# Redesigning a minibinder for a DNA ligase BRCT domain

The target is the BRCT domain of DNA ligase from Phocaeicola vulgatus.

Target sequence: EHTDKLAGKSIVISGVFAHHSRDEYKELIEKHGGKNVGSISSKTSFILAGDNMGPSKLEKAQKLGVTIVSEEEFLQMIE

Starting binder sequence: SRIAEINRATQAILTYLRIKYVRLFLQAKAEAKASGKTTEEELSAKEEGIDAERQKEVEAPNKVRLRLVAEEEARLANQ

Predicted complex (target, then binder):
């Protein structure tokens, strides 16, 4: 049920998703030992990006070199 | 199918919101440039605010879609 697959990861959520709401993804992140953070910084491990990801977050991710992870890639991480 | 109709209606709303918020981001950048007095930090803060508004607006129709799809799937499972 709870795991440590995302232990030590700080994850920004942006956009909308096919399988879960933003709140459900926040819960999944926490269930697997990660932390949902609201702003991108040098401490951000990756962005969980759905459809309609914010342009401002995209620009910051590119400037800071923060990895963008798709919904399907994220679900595979916590499989 | 009803699920296809739900998805098409949702996509129309999300497409409208994508266009709306691209215009707002471009407008914020243009106003900052025209002003000549806006710092990078002030523009970034404005863009984060616009992004927060965008995220609220895109989340609501997607939550409705998730609920309606789940309800339709349950109805079909009972036929």
């Amino acid at each position: 049920e709870h795991t440590d697959k995302l232990a030590g990861k700080s994850i920004v959520i942006s956009g909308v998703f096919a399988h879960h709401s933003r709140d459900e993804y926040k819960e999944l992140i926490e269930k697997h030992g990660g932390k949902n953070v609201g702003s991108i910084s040098s401490k951000t491990s990756f962005i969980l990006a759905g459809d309609n990801m914010g342009p401002s977050k995209l620009e910051k991710a590119q400037k800071l070199g923060v990895t963008i992870v798709s919904e399907e890639e994220f679900l595979q991480m916590i499989e | 199918s009803r699920i296809a109709e739900i998805n098409r209606a949702t996509q129309a709303i999300l497409t409208y919101l994508r266009i709306k918020y691209v215009r707002l981001f471009l407008q914020a950048k243009a106003e900052a440039k025209a002003s000549g007095k806006t710092t990078e930090e002030e523009l970034s803060a404005k863009e984060e605010g616009i992004d927060a508004e965008r995220q609220k607006e895109v989340e609501a129709p997607n939550k409705v879609r998730l609920r309606l799809v789940a309800e339709e799937e349950a109805r079909l499972a009972n036929q």

All structures and binding outcomes here are computer predictions, not measurements.

1. The first candidate swaps binder Gln11 to Arg, Val22 to Tyr, Val58 to Leu and Leu66 to Met. Predicted affinity is much higher, and this becomes the working design. Leu58 keeps valine's contact with target Val16 and, being longer, also reaches Asn52. Met66 lies against target His20 and Ser21 as leucine did, while binder positions 11 and 22 make no lasting contact. The reach of Leu58 is a plausible cause, though the four swaps cannot be separated.

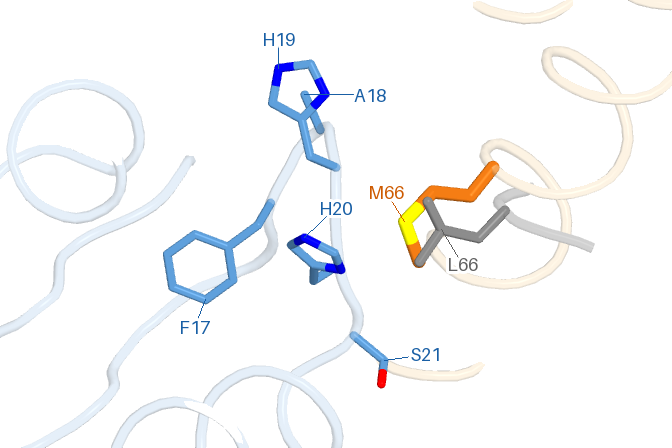
Leu66 to Met beside target His20 and Ser21, with the old side chain gray, the new one orange and target residues blue. Dashes in these pictures mark polar contacts in a single prediction; some don't hold up in repeat predictions, and the text doesn't count them.

2. Swapping Phe25 to Trp, Glu48 to Tyr and Arg54 to Leu is predicted to weaken binding sharply, leaving no reliable bound structure. In the working design, Phe25 rests on target Pro55 and Ser56, Glu48 pairs with target Lys60, and Arg54 hydrogen bonds to the backbone of target Asn52. Tyrosine cannot supply that salt bridge, nor leucine that hydrogen bond.

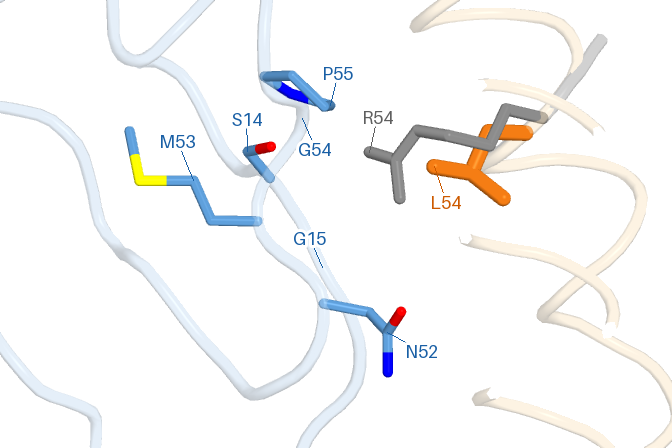
Arg54 to Leu, overlaid on the working design's pose near target Asn52 and Pro55.

3. With Tyr22 to Val, Arg54 to Phe, Val64 to Glu and Met66 to Leu, predicted binding is reduced. Phe54 sits against target Asn52 and Gly54 but gives up arginine's hydrogen bond. Leu66 adds a contact with target His19, and binder positions 22 and 64 stay out of the interface. The lost bond may matter, although new ones form elsewhere, so the contacts give no clean explanation.

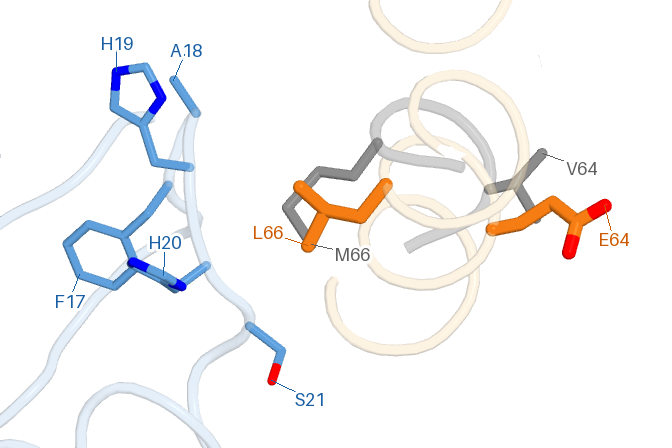
Met66 to Leu and Val64 to Glu, with the target loop from Phe17 to Ser21.

4. This candidate combines Arg11 to Gln, Arg18 to His and Leu58 to Phe. Predicted affinity is far lower, and the binder cannot be placed with confidence. Arg18 only grazes target Asn52, whereas Leu58 fits against both Val16 and Asn52. A rigid aromatic ring may be too bulky there.

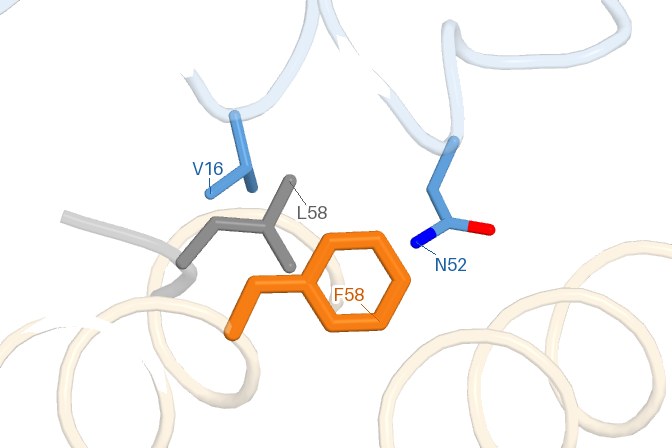
Leu58 to Phe beside target Val16 and Asn52.

5. Leu14 to Ala, Glu47 to Leu, Leu58 to Phe and Met66 to Gly are together predicted to weaken binding greatly. No dependable complex emerges. Besides repeating the ring at 58, this candidate removes the side chain that covers target His20 and Ser21, and glycine may also loosen the binder's second helix.

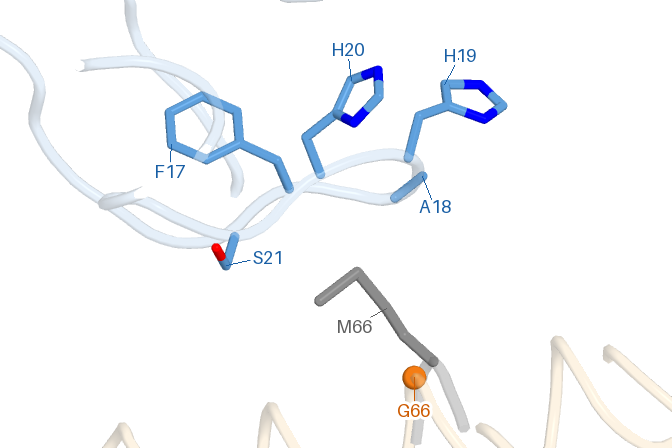
Met66 to Gly, overlaid on the working design's pose near target His20 and Ser21.

6. Next come Ala52 to Thr, Arg54 to Leu, Gln55 to Asp and Met66 to Lys. Predicted binding is strongly reduced, with the binder's position uncertain. Gln55 normally touches target Arg22 and hydrogen bonds to the backbone of Gly15. Aspartate is shorter and lacks glutamine's hydrogen bond donor, so with Leu54 it probably undoes links to two target loops.

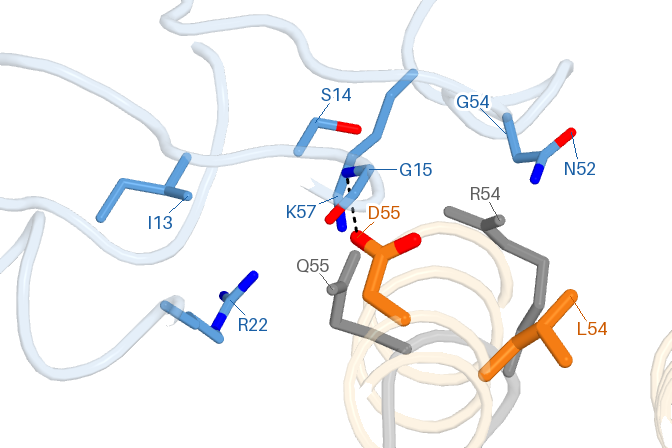
Gln55 to Asp and Arg54 to Leu near target Gly15, Arg22 and Asn52.

7. Swapping Glu5 to Arg, Ala45 to Lys, Arg54 to Asp and Met66 to Phe gives much lower predicted affinity and no trustworthy pose. Of these positions, only 54 and 66 contact the target in the working design. A short, acidic aspartate seems a poor substitute for arginine reaching to the backbone of target Asn52.

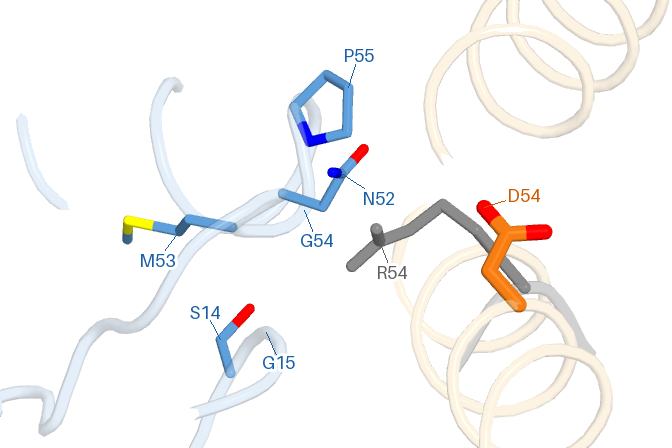
Arg54 to Asp, overlaid on the working design's pose near target Asn52 and Pro55.

8. The candidate with Glu41 to Lys, Ala45 to Lys, Ile50 to Leu and Arg54 to Leu is predicted to bind far more weakly. The first three positions have no stable target contact before or after. Leu54 merely brushes the target loop from Asn52 to Pro55, and binder Asp51 loses its salt bridge to target Lys57. This points toward position 54, though the added positive charge could also contribute.

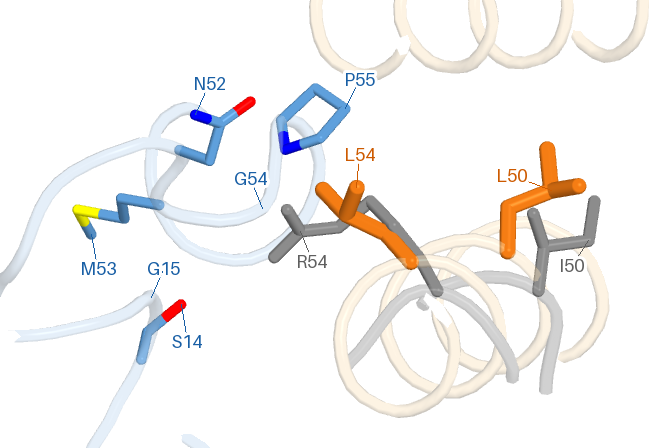
Arg54 to Leu and Ile50 to Leu, with target Asn52, Gly54 and Pro55.

9. After Ala9 to Pro, Ala52 to Thr, Arg54 to Gly and Gln55 to Glu, predicted binding is greatly reduced. Glu55 gains salt bridges to target Arg22 and Lys57, and Thr52 also bonds to that lysine. But Gly54 loses hold of the target, the binder shifts, and its Lys29 and Asp51 lose their salt bridges. Proline and glycine also tend to destabilize helices, which may help outweigh the new contacts.

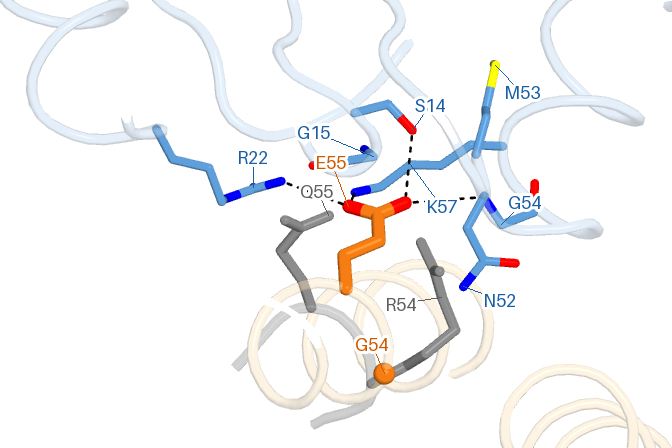
Gln55 to Glu and Arg54 to Gly near target Arg22, Asn52 and Lys57.

10. This candidate carries Arg18 to His, Ser44 to Trp, Asp51 to Gln and Leu58 to Tyr. Predicted affinity is much lower, and no convincing pose is found. Neutral glutamine cannot reproduce the salt bridge from Asp51 to target Lys57, and tyrosine may crowd the spot where leucine meets target Val16.

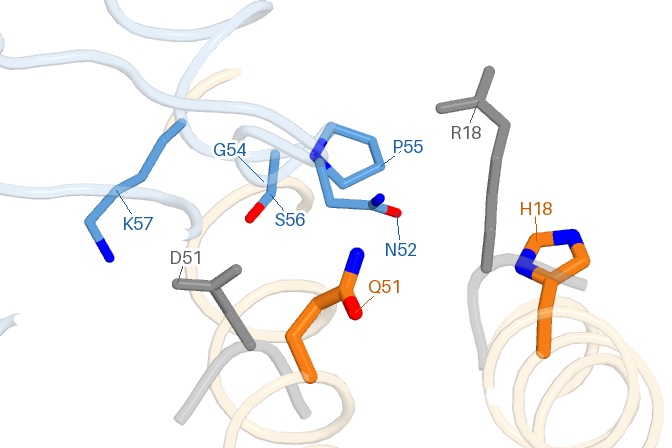
Asp51 to Gln and Arg18 to His, overlaid on the working design's pose near target Asn52 and Lys57.

11. Swapping Phe25 to Met, Glu48 to Arg, Glu59 to Ile and Asn62 to Met is predicted to weaken binding severely. The complex is too uncertain to inspect, but Arg48 would put a positive charge near target Lys60. Methionine also cannot keep the hydrogen bond from Asn62 to the backbone of target Phe17.

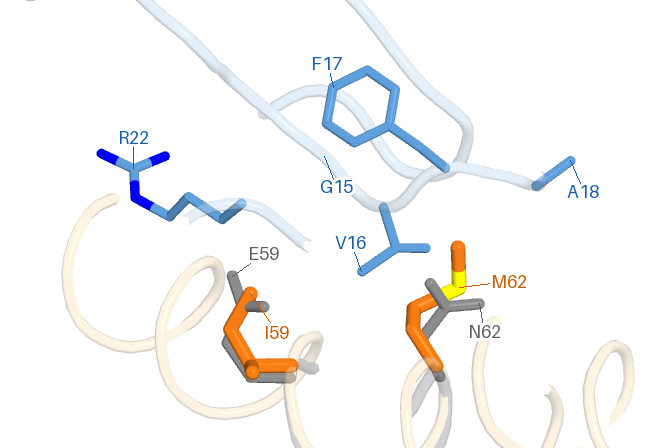
Asn62 to Met and Glu59 to Ile, overlaid on the working design's pose near target Val16, Phe17 and Arg22.

12. With Arg11 to Thr, Glu48 to Ser and Met66 to Arg, predicted affinity is far lower. The binder adopts a different pose, in which none of the new residues holds the target. Losing both the salt bridge to target Lys60 and the packing against His20 plausibly releases opposite ends of the interface.

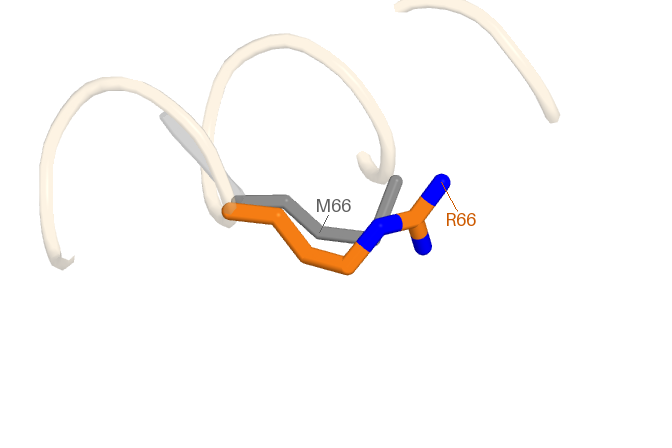
Met66 to Arg, with the old binder overlaid on the new pose and no target residue near enough to draw.

13. Phe25 to Leu, Glu47 to Asp, Glu59 to Asp and Asn62 to Glu leave predicted binding much reduced and the pose unresolved. Leucine offers target Pro55 less surface than a ring does, and Asp59 may fall short of target Arg22. Glu62 replaces a neutral amide with a charge beside the backbone of target Phe17.

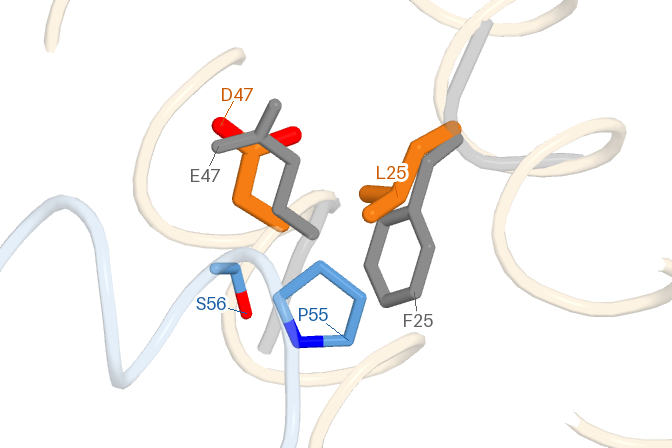
Phe25 to Leu and Glu47 to Asp, overlaid on the working design's pose near target Pro55 and Ser56.

14. Here the swaps are Glu47 to Asp, Gln55 to Met, Glu59 to Tyr and Arg65 to Met. They are predicted to weaken binding greatly, with no reliable placement. In the working design, Gln55 bonds to the target backbone at Gly15, and Arg65 does so at Phe17 and Ala18. Methionine has no side-chain donor, so both links are probably lost.

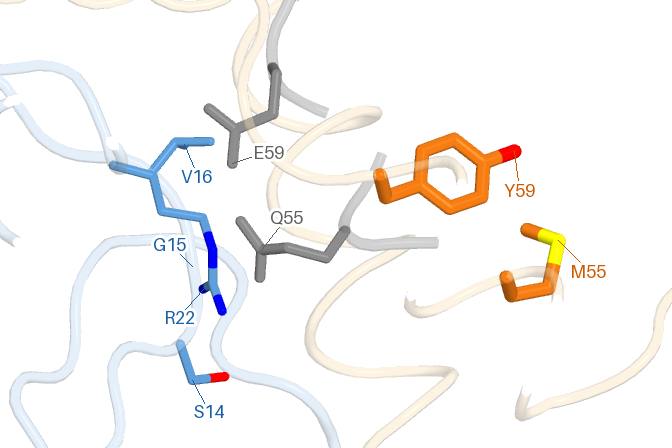
Gln55 to Met and Glu59 to Tyr, overlaid on the working design's pose near target Gly15 and Arg22.

15. For Arg54 to Phe, Asn62 to Phe and Met66 to Thr, predicted affinity is much lower and the binder finds no clear position. The two phenylalanines replace side chains that bond to the target backbone at Asn52 and Phe17, possibly leaving those polar groups without partners.

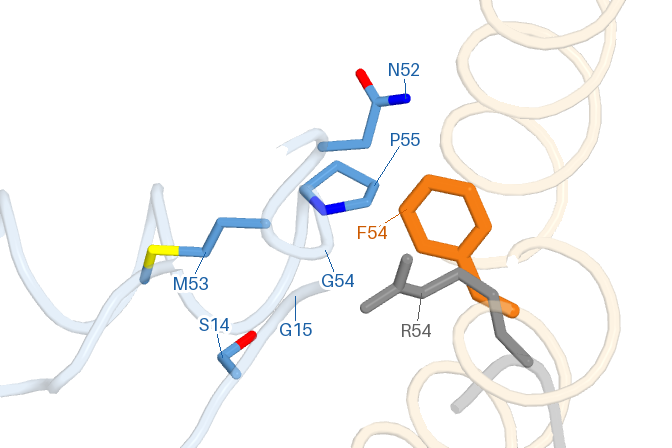
Arg54 to Phe near target Asn52, Gly54 and Pro55.

16. Swapping Glu5 to Ala, Glu47 to Leu and Arg54 to Gln is predicted to strengthen binding, and this becomes the working design. Gln54 both hydrogen bonds to target Asn52 and lies against it. Leu47 makes only glancing contact but removes a negative charge near target Glu59, which binder Phe25 now touches. Ala5 stays outside the interface. Relieved repulsion and a retained polar link are both plausible causes, but neither is isolated, and Leu47 also appears in candidate 5.

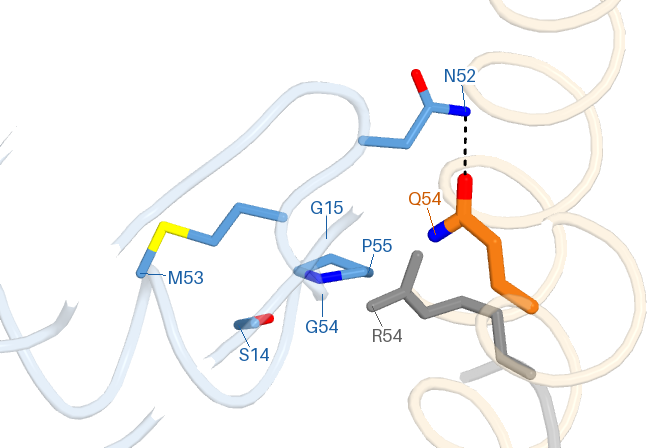
Arg54 to Gln near target Asn52, Gly54 and Pro55.

The best design overall is candidate 16, with predicted affinity far above the start. It carries Arg11, Tyr22, Leu58 and Met66 from candidate 1, plus Ala5, Leu47 and Gln54.

Final binder sequence: SRIAAINRATRAILTYLRIKYYRLFLQAKAEAKASGKTTEEELSAKLEGIDAEQQKELEAPNKVRMRLVAEEEARLANQ

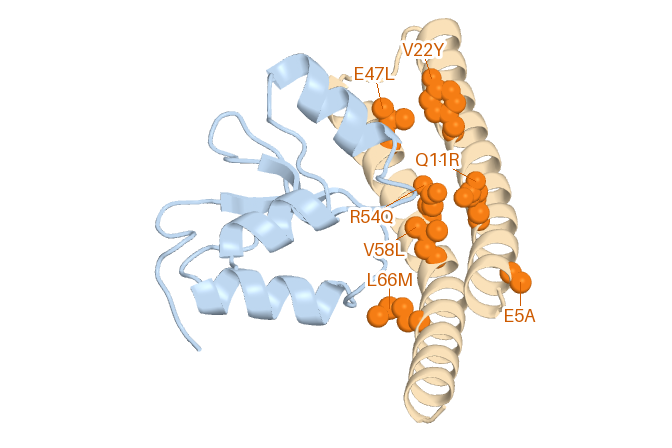
The final complex, with the target pale blue, the binder pale orange and side chains that differ from the start as orange spheres.

The predictions favor a binder whose second helix offers hydrogen bonds to the target's loops: Gln54 to target Asn52, Gln55 to Gly15, Asn62 to Phe17, and Arg65 to Phe17 and Ala18. Position 54 appears to suit a long polar side chain, glutamine or arginine. Nonpolar packing comes from binder Leu58 on target Val16, Met66 on His20 and, from the first helix, Phe25 on Pro55. Facing the target's helix, the favored pattern is acids at binder 48 and 51 for target Lys57 and Lys60, with binder Lys29 and perhaps a neutral residue at 47 near target Glu59.

The predictions disfavor candidates with leucine, phenylalanine, aspartate or glycine at 54, aromatic rings at 58, no acid at 48 or 51, or no hydrogen bond donor at 55, 62 or 65. Because the swaps always come in groups, each of these preferences is an inference.